# Mutating a nanobody against small nuclear ribonucleoprotein G

Target, small nuclear ribonucleoprotein G: MSKAHPPELKNRFLVVKLNGGRHVQGILRGFDPFMNLVIDECVEMAPGGQQNNIGMVVIRGNSIIMLEALERV

Starting nanobody, numbered sequentially along the chain: QVQLQESGGGLVQAGDSLRLSCTTSGSTSSILEIGWFRQAPGEEREFGASILSNGILLYADSVKGRFTISRDNAKNTVYLQMNSLKAEDTAVYYCAAGFDLLSIRADEYDYWGQGTQVTVSS

Folding the sequences together gives this model.
Amino acid sequence: MSKAHPPELKNRFLVVKLNGGRHVQGILRGFDPFMNLVIDECVEMAPGGQQNNIGMVVIRGNSIIMLEALERV
Amino acid sequence: QVQLQESGGGLVQAGDSLRLSCTTSGSTSSILEIGWFRQAPGEEREFGASILSNGILLYADSVKGRFTISRDNAKNTVYLQMNSLKAEDTAVYYCAAGFDLLSIRADEYDYWGQGTQVTVSS
């Protein structure tokens, strides 16, 4: 029986920087080999400074520029 | 078999910058992630930053805004630019190659360099 651990980054709070100067933050619940991410409790930071609470979302891997792992709260 | 070699370490003053290099050789086509770790005396290796084969960057919170990872594929080299260095950045810095995505644990990386010492005096 495999005892492989899930990636340490899973269930961590992330900032996800996207194309176009946009970013979201939330909890990483999973990802696939194409870097599509499932982000829970997602808050989007629009370019105009507006914060939008959007729940659980899928972020397309090809939109991602950078990830920043934050300390879990 | 993959070989990694770090360079660029040294003794610097707080506030200074250094650029570390990690040159890879051998069977490199299957590498999915190159990461930088650091280890202070008496501590475990701590993840700093990584670059995925598709170009996505990953940073630990402790180094964001001060450290930048980049890559020059023509030279098989990954760089760690370290700015605004502090005494707490003193450590041996290692680069490592992995075959899984989004790896931040040392045991998720398969091949390691020998390490390069960075010492930041106040």

All structures and binding changes described here were predicted by computer, not measured in the lab.

1. Mutating the nanobody's Ile56 to Met, in CDR2, was predicted to impair binding severely. Isoleucine had packed against the target's Met35 and Ile64, whereas the variant could not be placed on the target with confidence. Methionine is also hydrophobic, but it is longer and unbranched, so shape probably mattered here as well as greasiness. The starting design remained the incumbent, the best design so far.

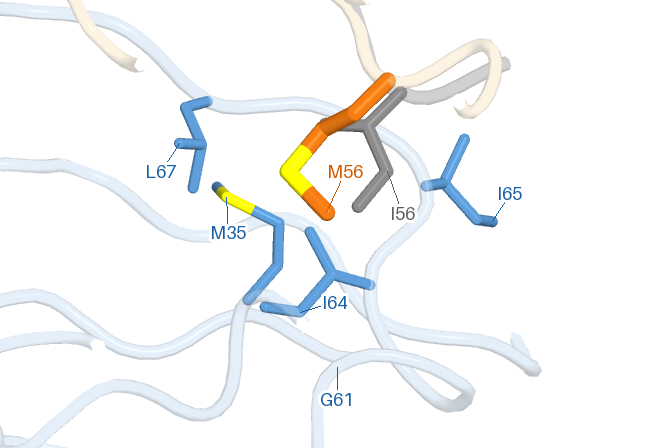
Ile56 to Met near target Met35 and Ile64, with the old side chain in gray, the new one in orange and target residues in blue. Here and below, any dashes link polar atoms that lie close in one sampled model; a bond that most other predictions lack is treated as absent in the text.

2. With Leu57 to Phe, also in CDR2, computed binding went far down. Leucine had formed backbone-to-backbone hydrogen bonds with target Ile65 and Leu67, pairing with the target's strand, while resting against its Met66. No reliable complex emerged for the variant. Phenylalanine offers the same backbone groups, which suggests that its bulky ring was the obstacle.

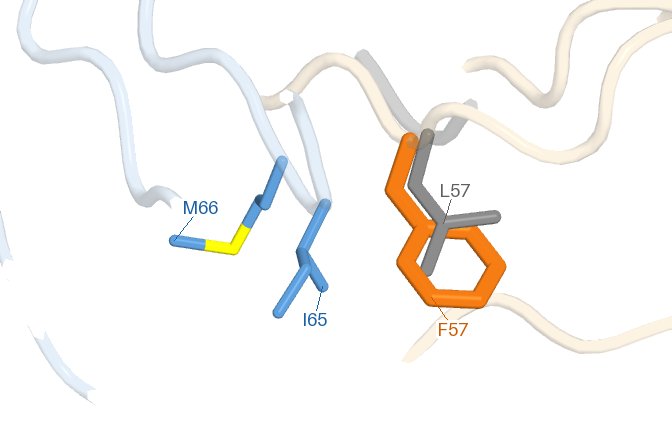
Leu57 to Phe beside target Ile65 and Met66.

3. A variant combining Ile56 to Phe, Leu58 to Ile and Arg105 to Lys ranked far worse. In the incumbent, Ile56 touched target Met35 and Ile64, Leu58 lay against target Leu9 and Leu67, and Arg105 in CDR3 made a salt bridge with target Glu8. Each mutation kept hydrophobicity or charge but altered shape. The variant's placement was uncertain, and no single mutation could be blamed.

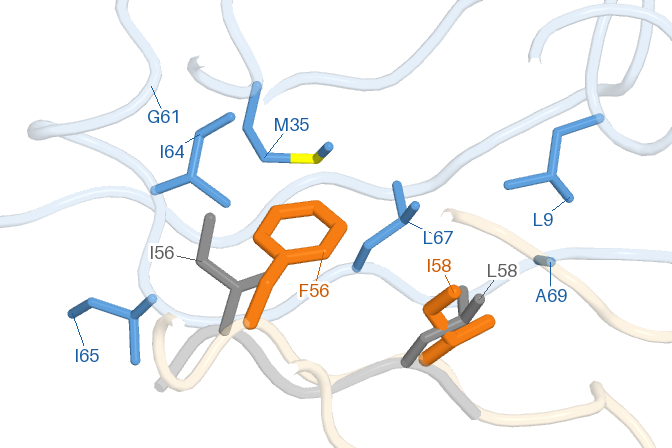
Ile56 to Phe and Leu58 to Ile, with target Leu9, Met35, Ile64 and Leu67.

4. Tyr59 to Asn, Asp100 to Arg and Leu101 to Gln together were predicted to boost binding. In CDR2, Asn59 gave up tyrosine's packing on target Met66 but kept the backbone hydrogen bonds to target Leu67 and Ala69. In CDR3, position 100 had no persistent target contact before or after. Leu101 had packed against target Pro33 and Met35; Gln101 still reached Met35 and added a hydrogen bond to the Pro33 backbone, which leucine's side chain cannot make. That bond may have helped, although the three effects were not separated. This variant became the incumbent, carrying all three mutations forward.

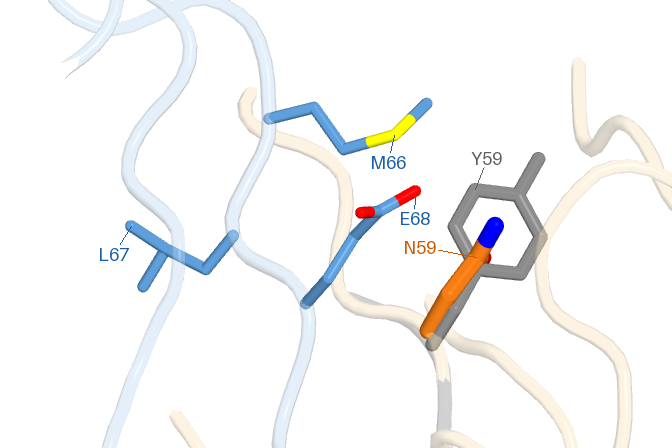
Tyr59 to Asn alongside target Met66, Leu67 and Glu68.

5. Changing Leu52 to Gln in CDR2 gave a better predicted binder. Both the old and the new side chain packed against target Met35, so the contacts did not explain the gain. Glutamine can lay its methylene groups against a hydrophobic neighbor while leaving its amide in water, which might have suited this spot. Gln52 was kept in the new incumbent.

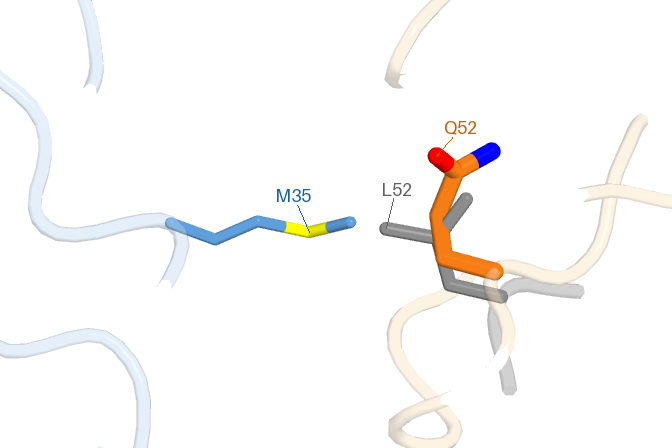
Leu52 to Gln next to target Met35.

6. Leu57 to Asn, Leu58 to Arg and Asn59 to His were jointly predicted to diminish binding greatly. In the incumbent, this stretch hydrogen-bonded to the target backbone at Ile65, Leu67 and Ala69, while its leucines covered target Met66, Leu9 and Leu67. The variant had no dependable binding mode. Putting polar and charged groups against those hydrophobic residues plausibly undermined the strand pairing.

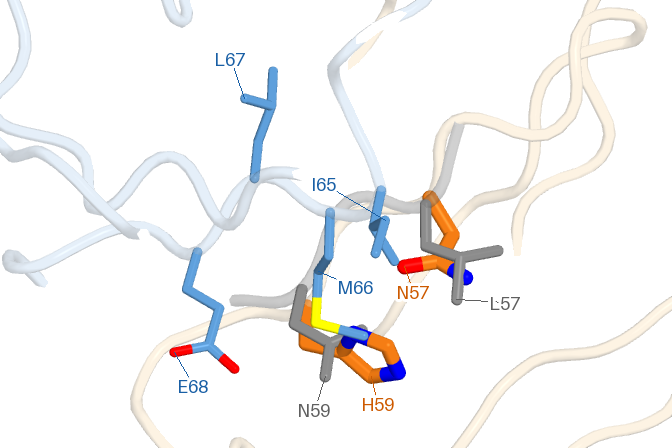
Leu57 to Asn and Asn59 to His, overlaid on the incumbent's pose near target Ile65, Met66, Leu67 and Glu68.

7. Computed binding fell sharply with Gly55 to Tyr, Ile56 to Ser and Leu58 to Val. Gly55 had only grazed target Ile65, while Ile56 and Leu58 had supplied packing against target Met35, Ile64, Leu9 and Leu67. The prediction did not settle on a complex. Shorter side chains at 56 and 58 may have left gaps, and tyrosine may have strained the loop where glycine had allowed freedom.

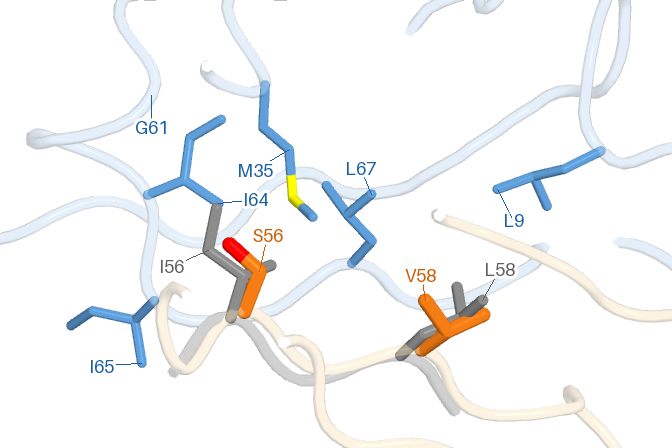
Ile56 to Ser and Leu58 to Val, superimposed on the incumbent's pose with target Leu9, Met35, Ile64 and Leu67.

8. The combination of Ile56 to Arg, Leu57 to Met and Leu58 to Arg was a much poorer predicted binder. It replaced the consecutive aliphatic residues that had lain against target Met35, Ile64, Met66, Leu9 and Leu67, and it could not be positioned reliably. Burying charge without a counter-charge is costly, so the arginines were reasonable suspects, though neither was tested alone.

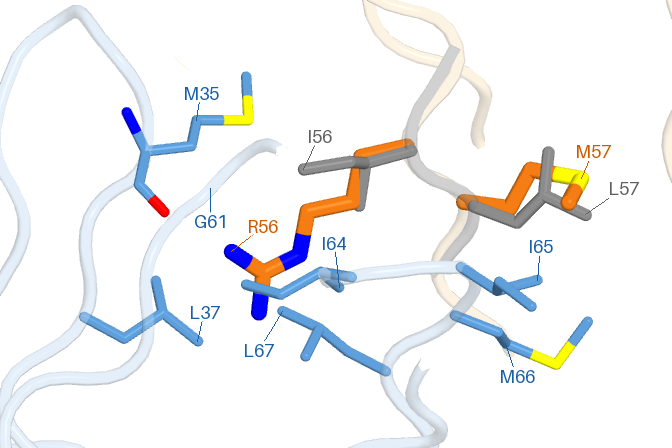
Ile56 to Arg and Leu57 to Met, laid onto the incumbent's pose near target Met35, Ile64, Ile65 and Met66.

9. Ile56 to Glu, on its own, ranked far worse. Isoleucine's packing against target Met35 and Ile64 gave way to an uncertain placement of the whole nanobody. A carboxylate would have to shed water to sit between those nonpolar side chains, with little in return. Taken with the methionine result, this suggested a site suited to a compact, uncharged residue.

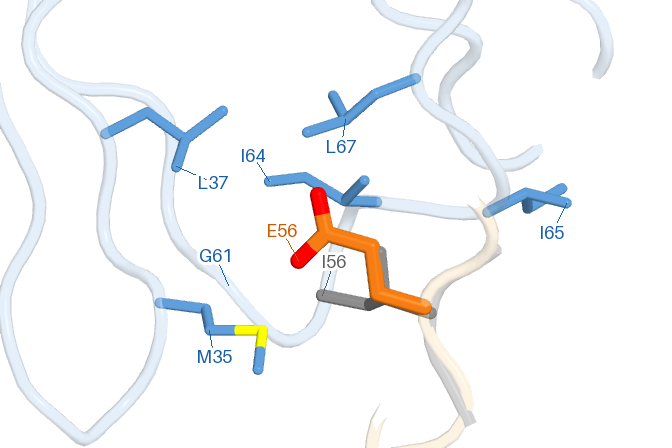
Ile56 to Glu, overlaid on the incumbent's pose among target Met35, Leu37 and Ile64.

10. Replacing Gln101 with Trp was predicted to impair binding heavily. Tryptophan still hydrogen-bonded to the backbone of target Pro33 and packed against target Met35. However, glutamine's packing on Pro33 disappeared, as did the contact between the nanobody's Gln52 and target Met35. The large indole may have disturbed how the two loops shared that methionine. Keeping the hydrogen bond was evidently not enough.

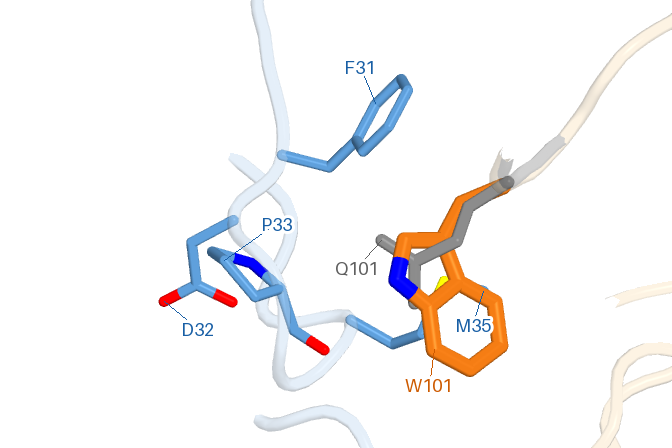
Gln101 to Trp with target Phe31, Asp32, Pro33 and Met35.

11. With Leu57 to Asn, Leu102 to Arg and Arg105 to Tyr, computed binding dropped steeply. Leu102 had nestled among target Leu9, Phe31, Met35 and Leu67, and Leu57 had rested on target Met66. Arg105, in this incumbent, lay against target Pro6 and Pro7 rather than pairing with Glu8. No trustworthy complex was found. A charge in the hydrophobic pocket around position 102 was a likely cause, but the other mutations could have contributed.

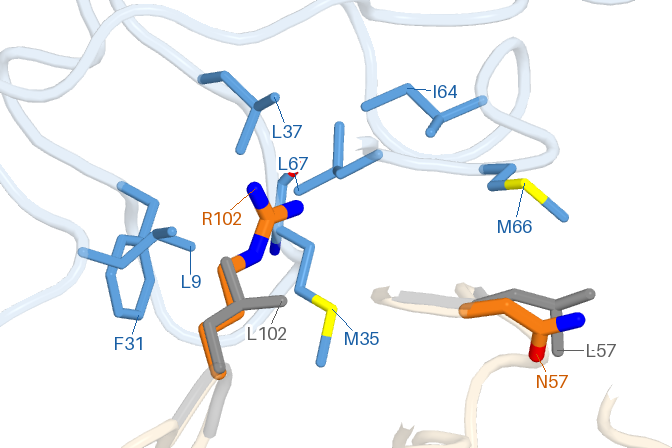
Leu102 to Arg and Leu57 to Asn, placed on the incumbent's pose with target Leu9, Phe31, Met35, Met66 and Leu67.

12. Leu57 to Ile, Arg105 to Thr and Asp107 to Thr left predicted binding about the same. Ile57 preserved the backbone hydrogen bonds to target Ile65 and Leu67 and the packing on target Met66. Thr105 kept touching target Pro6 but not Pro7, and position 107 had no lasting target contact either way. Position 57 thus seemed to accept another branched aliphatic residue of equal size. The mutations were not carried forward.

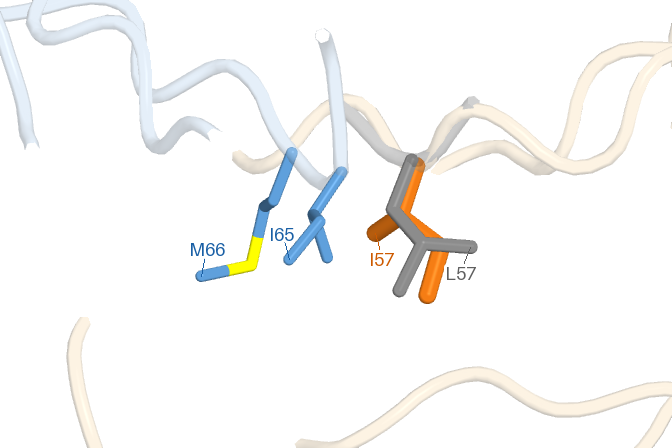
Leu57 to Ile against target Ile65 and Met66.

13. Arg105 to Gly ranked about level with the incumbent. Arginine's packing against target Pro6 and Pro7 shrank to a glancing touch on Pro7, while the nanobody's framework Lys64 gained a salt bridge to target Glu68. Either the arginine contributed little, or the salt bridge made up for its loss. The incumbent stayed unchanged.

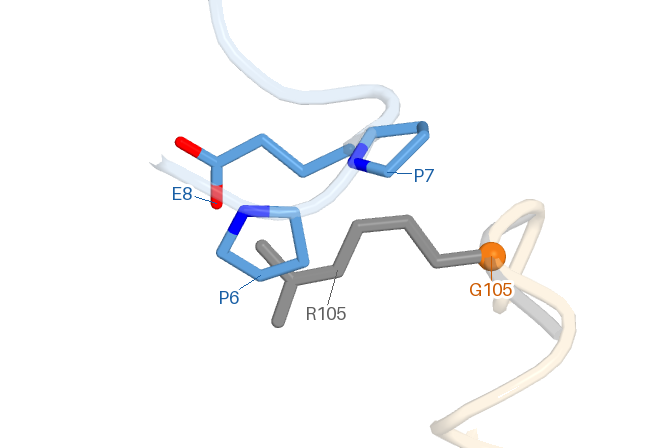
Arg105 to Gly near target Pro6, Pro7 and Glu8.

14. Gln52 to Tyr, Ile104 to Leu and Asp107 to Asn produced a far poorer predicted binder. Tyr52 still packed on target Met35, and position 107 still made no consistent contact. Ile104 had touched target Pro7, Glu8, Leu9 and Arg12, but leucine kept only Pro7 and Leu9. The nanobody's Leu102 also lost target Leu67, although its Arg105 gained a salt bridge with target Glu8. Looser CDR3 packing may have outweighed that new charge pair, but which mutation was responsible remained open.

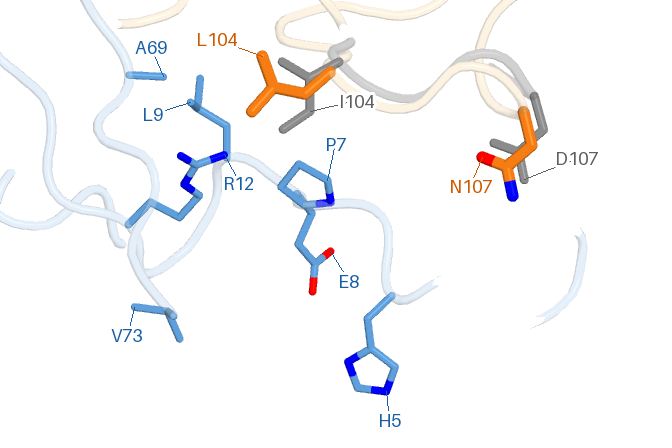
Ile104 to Leu and Asp107 to Asn, with target Pro7, Glu8, Leu9 and Arg12.

15. Making Gln52 to Ala, Ile56 to Lys and Leu57 to Met at once was predicted to diminish binding substantially. Gln52 and Ile56 had both leaned on target Met35, Ile56 also on target Ile64, and Leu57 on target Met66. The variant's position on the target was unresolved. Alanine offers little reach, and lysine brought length and charge to a site where methionine and glutamate had each ranked far worse.

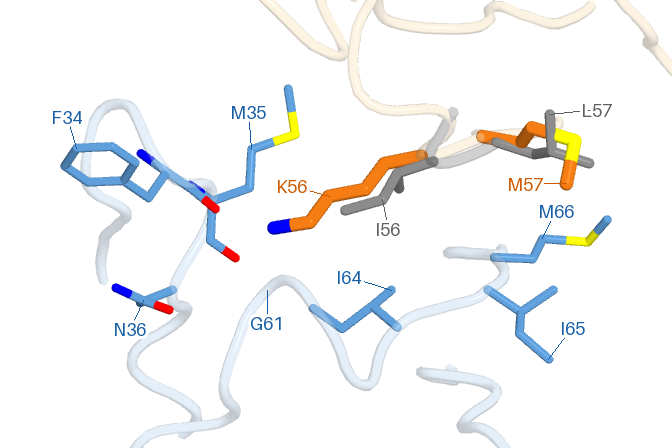
Ile56 to Lys and Leu57 to Met, superimposed on the incumbent's pose near target Met35, Ile64, Ile65 and Met66.

16. The variant with Leu58 to Lys, Asn59 to Asp and Leu102 to Arg ranked much worse. The two leucines, from different loops, had converged on target Leu9 and Leu67, while Asn59 had bonded to the target backbone at Leu67 and Ala69. No convincing complex was predicted. Two positive charges aimed at one hydrophobic patch would probably be hard to accommodate, though the aspartate's share was unknown.

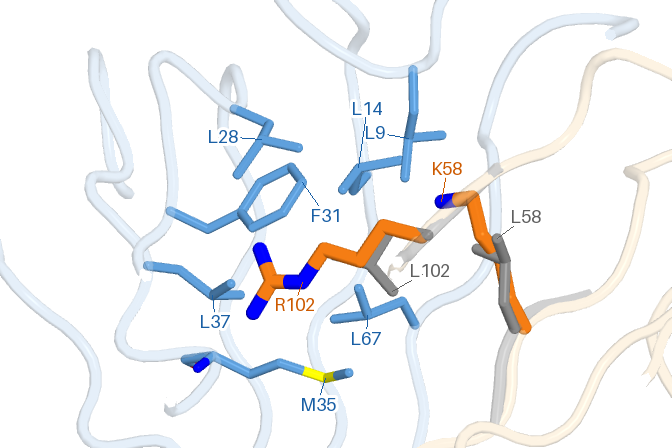
Leu102 to Arg and Leu58 to Lys, laid onto the incumbent's pose with target Leu9, Phe31, Met35 and Leu67.

17. Computed binding went far down with Gly55 to Arg, Leu58 to Ala and Gln101 to Ser. Gly55 had brushed target Ile65, Leu58 had covered target Leu9 and Leu67, and Gln101 had engaged target Pro33 and Met35. The variant could not be seated with confidence. Alanine and serine may have been too short to maintain those contacts, and the loss of glycine could have added strain.

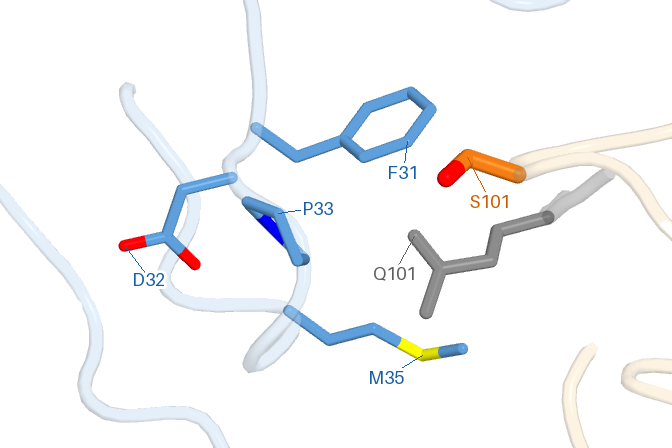
Gln101 to Ser, overlaid on the incumbent's pose beside target Phe31, Asp32, Pro33 and Met35.

18. Gln101 to His was predicted to impair binding. Histidine kept the packing on target Pro33 and Met35 and also reached target Phe31, but it lacked the hydrogen bond to the Pro33 backbone. Considered with tryptophan, which kept that bond yet ranked far worse, this suggested that glutamine suited the site by being both a hydrogen-bond donor and slender.

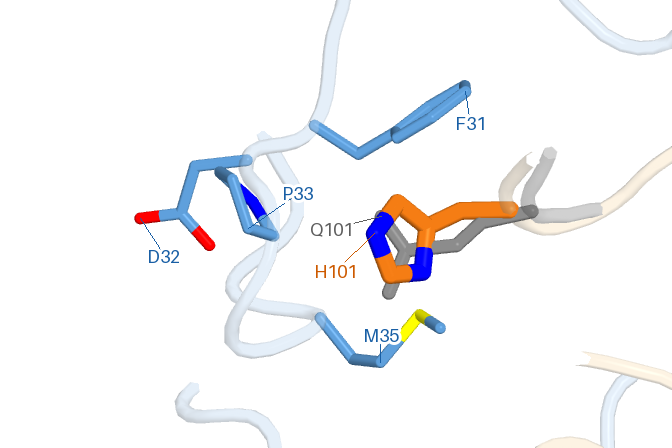
Gln101 to His with target Phe31, Asp32, Pro33 and Met35.

19. Ile56 to Ser, this time alone, gave a poorer predicted binder. Serine formed a hydrogen bond to the backbone of target Ile64 but gave up isoleucine's packing against target Met35 and Ile64. The nanobody's Gln101 lost its contact with Met35 too. The small side chain seemed easier to accommodate than methionine or glutamate, yet its hydrogen bond apparently did not repay the missing packing.

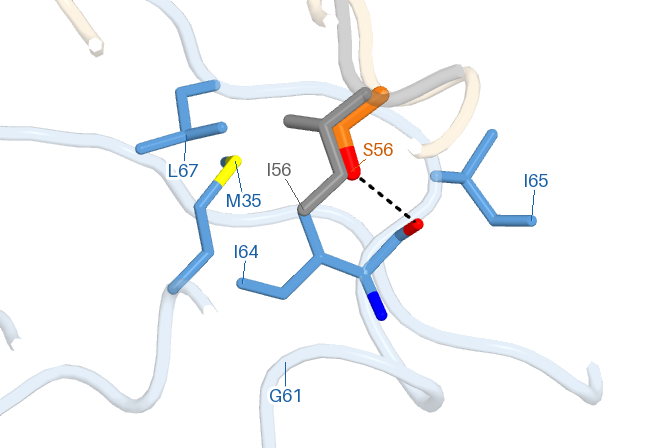
Ile56 to Ser near target Met35 and Ile64.

The best design overall was variant 5, carrying Leu52 to Gln, Tyr59 to Asn, Asp100 to Arg and Leu101 to Gln. It ranked far better than the starting nanobody, and its interface was predicted with confidence.

Final nanobody: QVQLQESGGGLVQAGDSLRLSCTTSGSTSSILEIGWFRQAPGEEREFGASIQSNGILLNADSVKGRFTISRDNAKNTVYLQMNSLKAEDTAVYYCAAGFRQLSIRADEYDYWGQGTQVTVSS

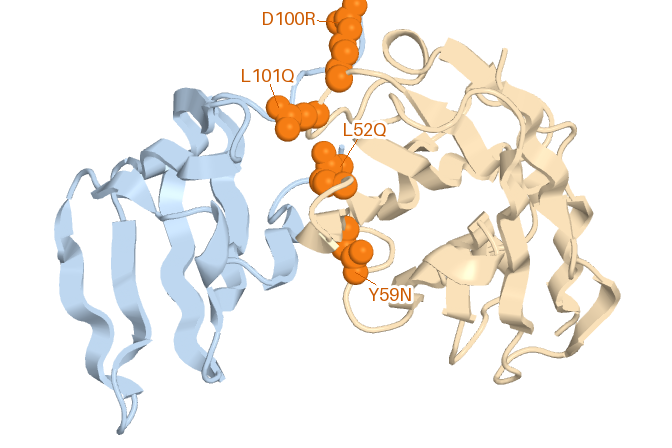
The whole final complex, with the target in pale blue, the nanobody in pale orange and side chains that differ from the start as orange spheres.

Against this target, the predictions favored backbone pairing of nanobody positions 57 and 59 with target Ile65, Leu67 and Ala69, supported by closely fitting aliphatic side chains. Ile56 against target Met35 and Ile64 was the best-supported preference, and position 57 took leucine or isoleucine over target Met66. Leu58 and Leu102 covered the patch around target Leu9 and Leu67, with Ile104 alongside; every variant altering them ranked far worse, although each carried several mutations.

Near target Met35, the predictions favored glutamine at nanobody positions 52 and 101, the latter hydrogen-bonding to the backbone of target Pro33. Asn59 and Arg100 came with an improvement but were never isolated, while position 105, and more tentatively 107, appeared permissive. The changes to avoid, by these predictions, were charge in the hydrophobic patch, longer or smaller side chains at 56, and aromatic rings at 57 or 101.